# Fitting a three-helix minibinder to a mobile element protein

The starting design is a 65-residue, three-helix minibinder lying across a mobile element protein from Gammaproteobacteria.

Target sequence: MAHIRIRPNGRIQFDIHIFGVRFREGTKMVATPKNLNKAKAMLKRINAEIALGTFEYRDYFPKSNKVKRFEELQRAKHPDRLYPYFDDFATQWYQRQLSKWKNSYKGTVRNNLERYLFPEFGNTLVNEITLSQVEFFRQSLMEDMKPDGTKRLSNRRINNILWPLVAIVSLASDEFKFEYPLRQYKALKEEKANSKPLTVQEVKRFLDAVDINWRDYFILRFWTGMRSCEIHALKWQISTLNIA

Starting binder: SHMLERAAQQLKQLFKQLNGEERRFYAEQLMEIVEDALIEGWTVPDFVREAEQLIERMQAVIASQ

In silico complex, binder last:
């Protein structure tokens, strides 16, 4: 499978997983909406060709220094492992969740996967993820500081980032019959709920202060579709997903 | 909260520097962050941290034009 990633310099990168190997191909395209639409169309074609066994790296990236390595592996016909890469299996898992509850799973879990988990674990086979790797990654999140010296991420936020990883590896161990490696994993102790969640009124004030015409973009769905019961149900789901 | 107001003012100024296509794209991304915060029950500091990452991406796009 192939995915799009935005590099720290704001340019689009293609991440292509094939032959048990990950190819990262940077482009000169800045991640504007126009360029992202072009890259998404190209990504869709690449993924269709991978599924059919007809993908050729040279057709898309003829000047890349990775063409020779791709063609060497293609000729060697790397045996695919019984185990998927984490990002491929996590994408399937995510799609299963969307089919159950079409309205609610794309935001938080997708952000945690794309921003935090795929960069760290995406190119690791699901059976090769270890407790040590997960704990080391958690430590790096705990040590991430803002310029003013305060922590960038709360323990609650870190737990919510890592919860999909724990769930996905658990499911993979059941489906692919390997020993579950995270049995001894313990989530961070969270501060008590004296840190209040963001309220709907605070969101409304924030969006008003950003001062753009949200009607022109899609805010009408947000204003008219946000009901108290939907917020309650989503908060309950978030609370039951917290494994601490 | 001062954190929310500061982030909102930064976003306001950055949106002024974007064309209509860019505004739509980043407005949609900001709304995804807002929806995630309400669904997941983020605190104000957590929400502001995510908004600041969006601000950095918008700043990079504006600088690369």
């Amino acid at each position: 499978m192939a995915h799009i990633r935005i590099r720290p310099n704001g340019r689009i990168q293609f991440d292509i997983h094939i032959f048990g190997v990950r190819f990262r191909e940077g482009t000169k395209m800045v991640a504007t909406p126009k360029n992202l639409n072009k890259a998404k169309a190209m990504l869709k074609r690449i993924n269709a060709e991978i599924a059919l066994g007809t993908f050729e790296y040279r057709d898309y990236f003829p000047k890349s220094n990775k063409v020779k390595r791709f063609e060497e592996l293609q000729r060697a016909k790397h045996p695919d492992r019984l185990y998927p890469y984490f990002d491929d299996f996590a994408t399937q898992w995510y799609q299963r969740q969307l089919s159950k509850w079409k309205n609610s799973y794309k935001g938080t879990v997708r952000n945690n996967l794309e921003r935090y988990l795929f960069p760290e674990f995406g190119n690791t086979l699901v059976n090769e993820i270890t407790l040590s790797q997960v704990e080391f990654f958690r430590q790096s999140l705990m040590e991430d500081m803002k310029p003013d010296g305060t922590k960038r991420l709360s323990n609650r936020r870190i737990n919510n980032i890592l919860w999909p990883l724990v769930a996905i590896v658990s499911l993979a161990s059941d489906e692919f019959k390997f020993e579950y490696p995270l049995r001894q994993y313990k989530a961070l102790k969270e501060e008590k709920a004296n840190s209040k969640p963001l309220t709907v009124q605070e969101v409304k004030r924030f969006l008003d202060a950003v001062d753009i015409n949200w009607r022109d973009y899609f805010i009408l769905r947000f204003w008219t579709g946000m009901r108290s019961c939907e917020i309650h149900a989503l908060k309950w789901q978030i609370s039951t997903l917290n494994i601490a | 909260s001062h954190m929310l107001e500061r982030a909102a003012q930064q976003l306001k100024q950055l949106f002024k520097q974007l064309n209509g296509e860019e505004r739509r794209f980043y407005a949609e991304q900001l709304m995804e962050i807002v929806e995630d915060a309400l669904i997941e029950g983020w605190t104000v500091p957590d929400f502001v941290r995510e908004a600041e990452q969006l601000i950095e991406r918008m700043q990079a796009v504006i600088a690369s034009q």

Binder helices 1 and 2 cover a hydrophobic patch that includes target V203, F206, V210, W214 and F222. Helix 3 faces a basic region around target R115, K146 and R157. Throughout, positions up to 65 are the binder's, and higher numbers are the target's.

All structures and outcomes here are computed, and none has been confirmed by experiment. Each mutant is built on, and compared with, the current lead, initially the starting design.

## Helices 2 and 3 and the hydrophobic patch

The first mutant combines D46→Y, A51→L and A60→N. D46 hydrogen-bonds to target S154, and neither alanine has a steady partner. The set is predicted to be neutral and is not kept. In a shifted pose, Y46 bonds to R156, L51 meets F206 and N60 bonds to N111. Losses elsewhere, including binder E35's salt bridge to R221, may cancel these gains.

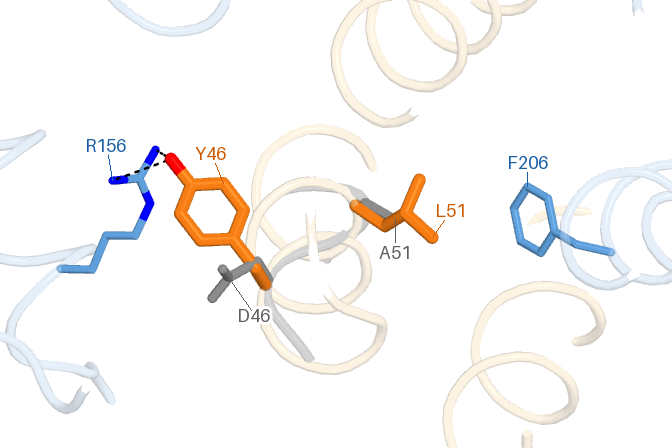
D46→Y and A51→L near target R156 and F206, with old side chains gray, new ones orange and target residues blue. The close-ups each come from a single predicted structure, whose polar contacts are dashed; a bond that most other predictions lack is treated as absent in the text.

Next come L30→F, I39→M and E40→H. L30 rests on target F206 and W214, I39 rests on L234, and E40 engages T108, R157 and N160. This mutant ranks worse. The binder moves, F30 adds L207, M39 turns to S228, and H40 has no lasting contact. Removing an acid beside R157 is one plausible cost.

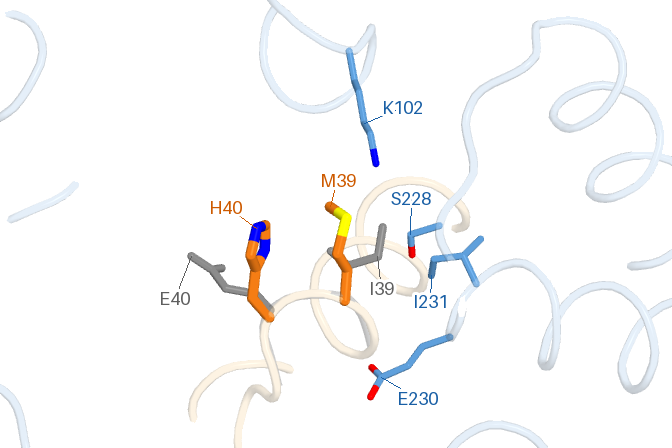
I39→M and E40→H with target K102, S228, E230 and I231.

R24→Y, A37→I and S64→T replace an arginine that holds target Y217 and the D216 backbone, an alanine grazing L198, and a serine with no steady contact. The predicted effect is negative. No reliable pose emerges, so contacts cannot explain the result.

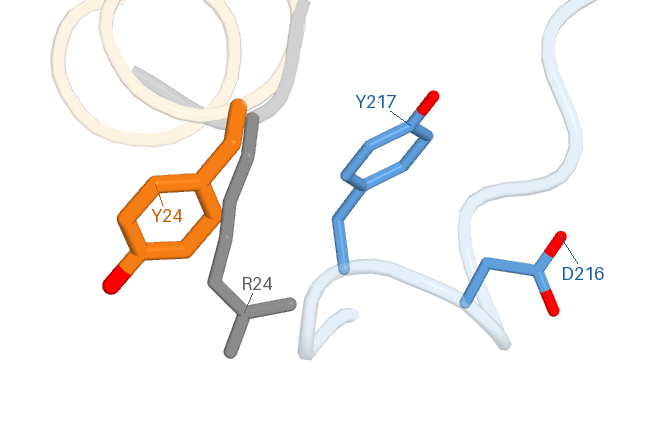
R24→Y, overlaid on the earlier pose, beside target D216 and Y217.

L11→V, L38→W and F47→Y alter three hydrophobic contacts: L11 with target F206 and V210, L38 with V200, V203 and F222, and F47 with L198 and F206. The calculation disfavors the mutant and leaves its placement uncertain. Valine may fall short, or the larger rings may crowd the patch.

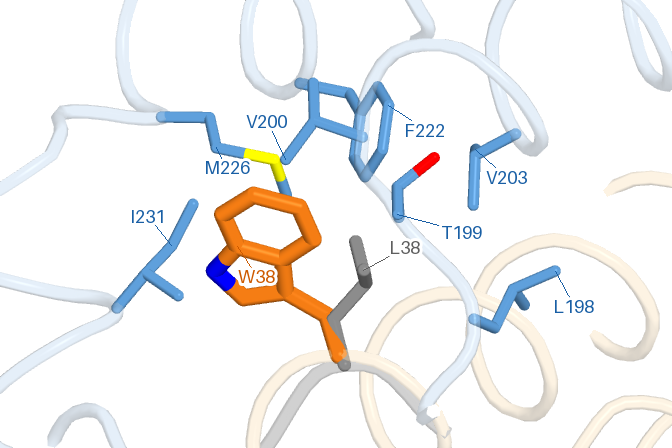
L38→W, overlaid on the earlier pose, among target V200, V203 and F222.

In F25→E with I39→R, the phenylalanine has no steady partner and the isoleucine lies against target L234. The mutant ranks about level, so the current lead stays. E25 remains free, R39 only brushes I231, and binder E40 loses its bridge to R157. The L234 contact at position 39 seems dispensable.

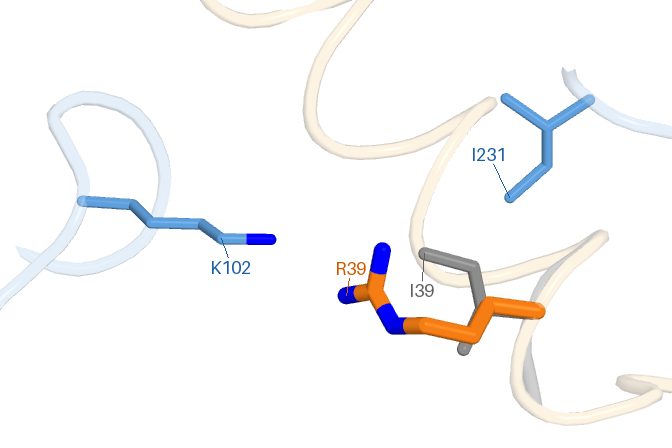
I39→R near target K102 and I231.

L11→R, L38→K and D46→E change the leucines on the target's F206 and V203 surfaces, along with the aspartate bonded to S154. The predicted effect is strongly negative. The binder cannot be placed with confidence, but burying two charges among hydrophobic residues is a likely penalty.

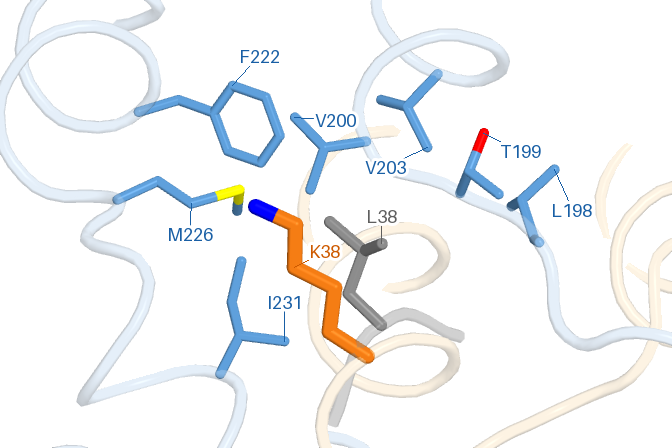
L38→K, overlaid on the earlier pose, among target V200, V203 and F222.

## The basic region and the polar rim

P45→E, R49→E and V61→F all fall in helix 3. Only R49 has steady contacts, lying along target K151 to L153 and close to the like charge of K146. This mutant ranks better and becomes the current lead. The pose shifts, and E49 bonds to S154, forms a salt bridge with R156 and leans on R157. E45 grazes S195, while F61 finds no partner. Reversing the charge probably suits this basic surface, though it is not tested alone.

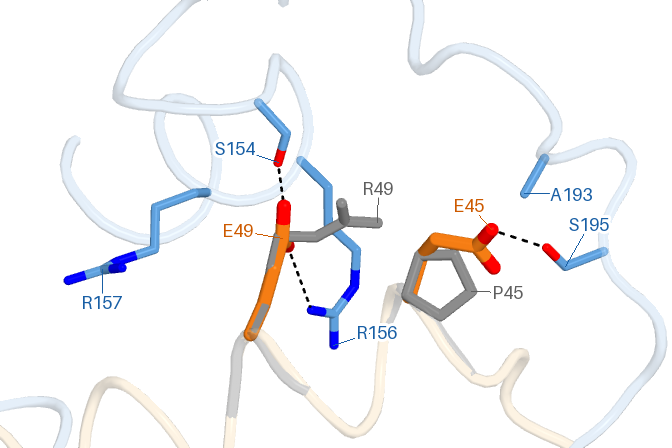
R49→E and P45→E with target S154, R156, R157 and S195.

The next mutant carries L11→Y, E32→Y and D36→W. L11 sits on target F206 and V210, E32 now bonds to N103 and S104, and D36 pairs with K102. It is inferior by the score. With the binder repositioned, Y11 trades F206 for I212, Y32 meets G107 and W36 skims T108. The rings seem poor replacements for the acids' polar bonds.

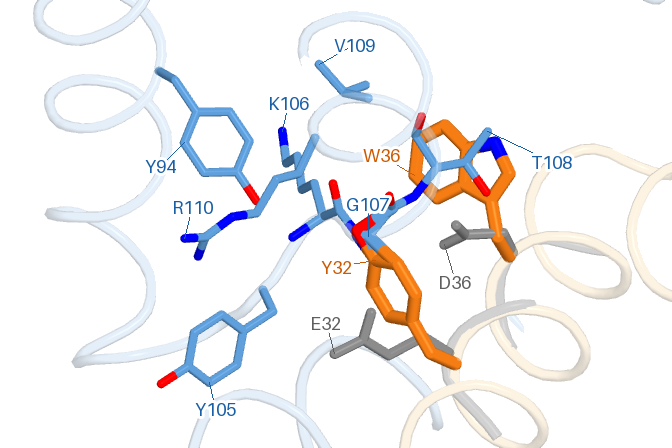
E32→Y and D36→W near target G107, T108 and R110.

E28→Y and L30→M replace a glutamate just reaching target Y217 and the leucine on F206 and W214. The ranking hardly moves, and neither is kept. Y28 lies against Y217 and L220, while M30 retains both aromatic partners, suggesting that methionine can stand in for leucine.

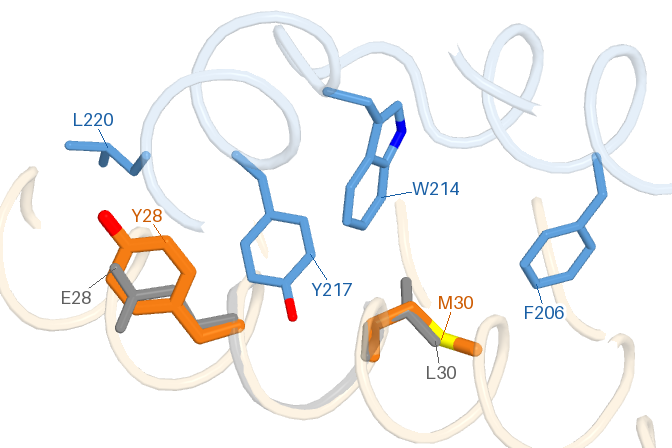
L30→M and E28→Y with target F206, W214, Y217 and L220.

L30→M returns alongside R23→M and F47→W. R23 grazes target Y217, L30 contacts F206 and W214, and F47 covers L198 and F206. The combination is predicted to be neutral, leaving the current lead in place. M23 brushes I212, M30 adds V210 and W47 keeps both partners, though binder E49 loses its bridge to R156. Preserved hydrophobic packing may explain the tolerance.

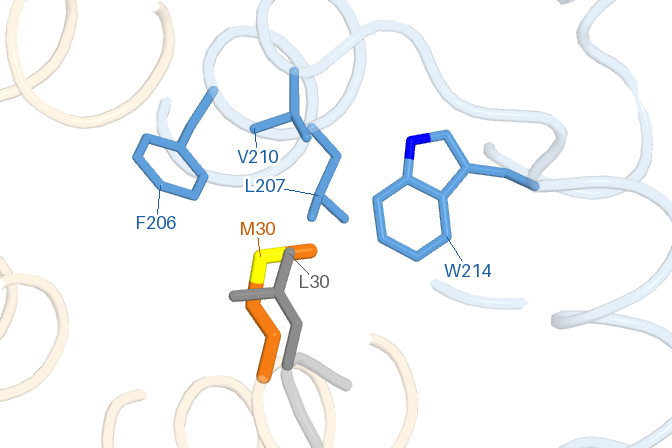
L30→M among target F206, L207, V210 and W214.

T43→W and R57→Q change a loop threonine skimming target S195 to L198 and an arginine that bonds to S104 and T108 while resting on G107 and N111. The mutant is disfavored by the calculation. W43 settles against A193 and S195 to P197, but Q57 swaps the arginine's bonds for one to the G107 backbone, and binder E50 loses its bridge to R156. The polar losses may outweigh the added packing.

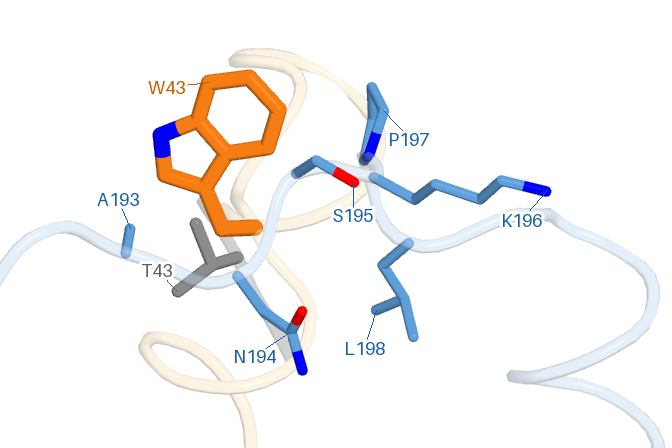
T43→W along target A193 to L198.

I33→T, E35→D and R57→K each trim a side chain. I33 touches target S104, E35 pairs with R221 and contacts M226, and R57 reaches from S104 to N111. Together they are predicted to be deleterious. The pose shifts, D35 keeps the bridge, and T33 and K57 lose steady contact. Lysine may be unable to reproduce arginine's spread of hydrogen bonds.

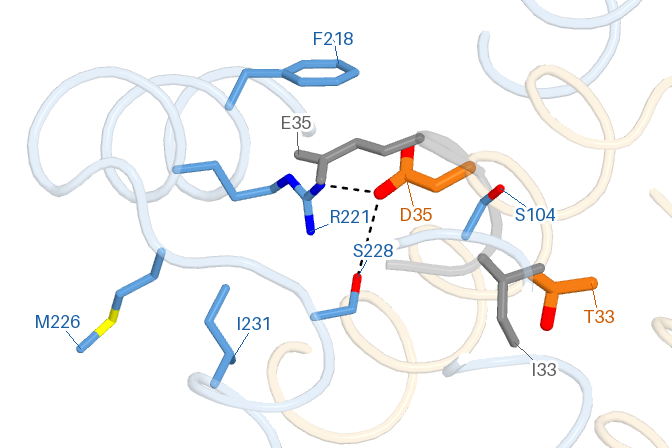
E35→D and I33→T with target S104, R221 and M226.

F15→W, L30→F and E50→F enlarge the residues that meet target V210 and I212, F206 and W214, and R156, respectively. The mutant ranks far worse. In an altered pose, W15 trades V210 for Y217, F30 loses F206, and F50 lies on T108 and N111 with no salt bridge. Binder K12 also loses its bridge to D211. Added bulk and lost charge pairing probably both contribute.

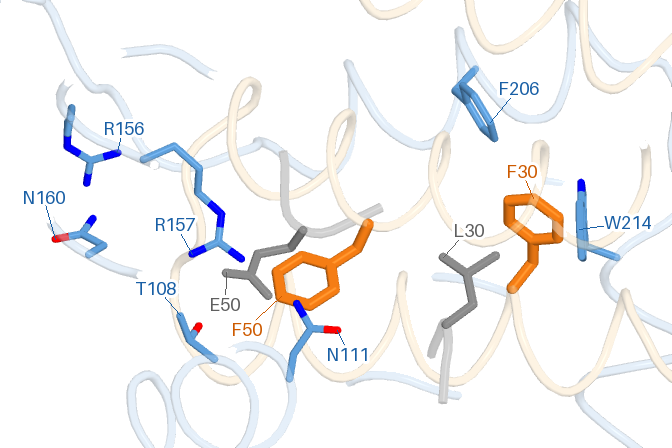
E50→F and L30→F with target T108, N111, R156, F206 and W214.

## The binder loop and its flanking helices

F25→E and A51→L reappear, now with T43→S. F25 and A51 lack steady contacts, and T43 lightly touches target S195 to L198. The predicted effect is positive, and this becomes the current lead. L51 reaches F206, S43 keeps the light loop contacts, E25 stays free, and binder E32 gains a bridge to R221. Extra packing on F206 may help, but A51→L and F25→E each appeared in a neutral mutant, so context or the serine may matter.

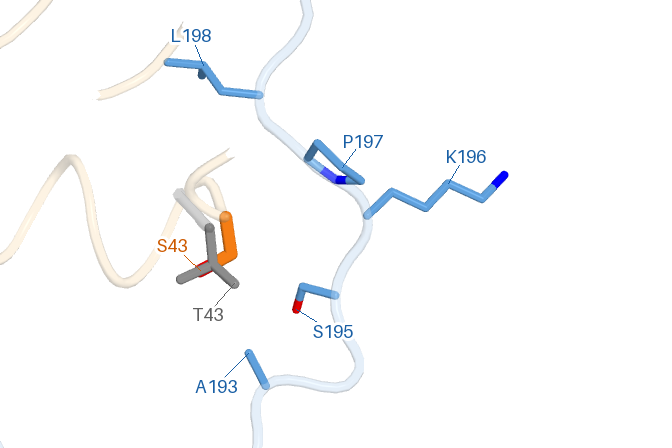
T43→S beside target S195, K196, P197 and L198.

E35→V and Q53→R replace the glutamate paired with target R221 and a glutamine resting on R157. The calculation strongly disfavors the pair. V35 gains hydrophobic neighbors, including F218 and L234, but cannot form the bridge. R53 bonds to Y116 yet brings its charge close to R157. Poorer electrostatics is the likely cause.

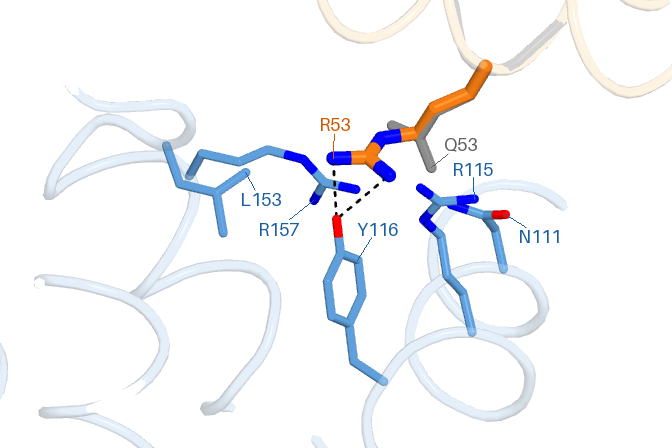
Q53→R near target R115, Y116 and R157.

A37→G accompanies another try of D46→Y. A37 grazes target L198, and D46 now forms a salt bridge with R156. The mutant is superior by the score and takes over as the current lead. Y46 lies against R156 and hydrogen-bonds to it, G37 still skims L198, and binder V34 gains contact with V203. Glycine may let helix 2 settle closer, or tyrosine may suit this pose better than it did in the first mutant.

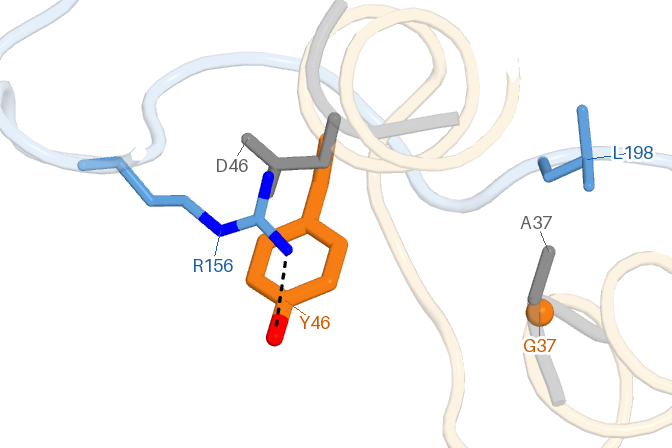
D46→Y and A37→G with target R156 and L198.

R24→Y, D36→G and F47→A alter contacts with target Y217, with K102, and with L198 and F206, respectively. The set is predicted to be deleterious. Y24 spreads over D216, Y217 and L220, but G36 gives up the K102 salt bridge and A47 no longer reaches F206. Binder Y46 also loses its bond to R156. These losses probably exceed anything the new ring adds.

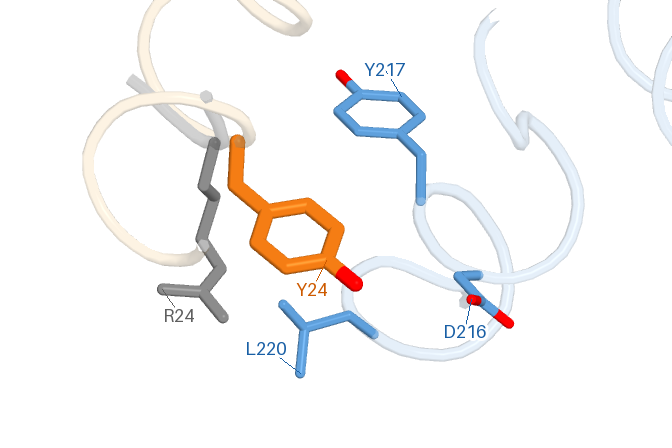
R24→Y against target D216, Y217 and L220.

## The whole interface

The best design overall carries F25→E, A37→G, T43→S, P45→E, D46→Y, R49→E, A51→L and V61→F. It ranks far better than the start, and its predicted interface is confident.

Final binder: SHMLERAAQQLKQLFKQLNGEERREYAEQLMEIVEDGLIEGWSVEYFVEELEQLIERMQAFIASQ

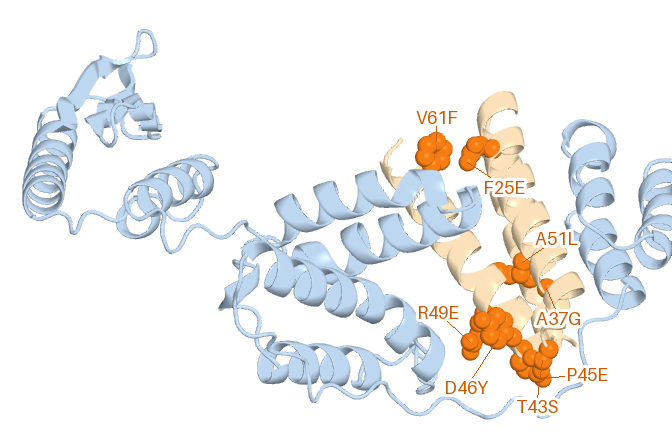
The final complex, with the target pale blue, the binder pale orange and side chains that differ from the start as orange spheres.

Because mutations always came in groups, preferences at single positions are inferences. The predictions favor a closely fitted hydrophobic face, with binder L11, F15, L30, M31, V34, L38, F47 and L51 covering the patch around target F206. Leucine fares best at 11 and 38, while methionine at 30 and tryptophan at 47 appear tolerated.

Around that core, they favor acids facing the target's basic residues: binder E49 and E50 at R156, E56 at R115 and R157, D36 at K102 and E32 at R221. Binder Y46 and R57 add hydrogen bonds, and K12 pairs with target D211.

The predictions argue against charges in the hydrophobic patch, phenylalanine at 30, a positive residue at 49 or 53, and giving up R57 or the acids at 32, 35, 36 and 50. On this surface, extra packing seldom makes up for a disrupted polar network.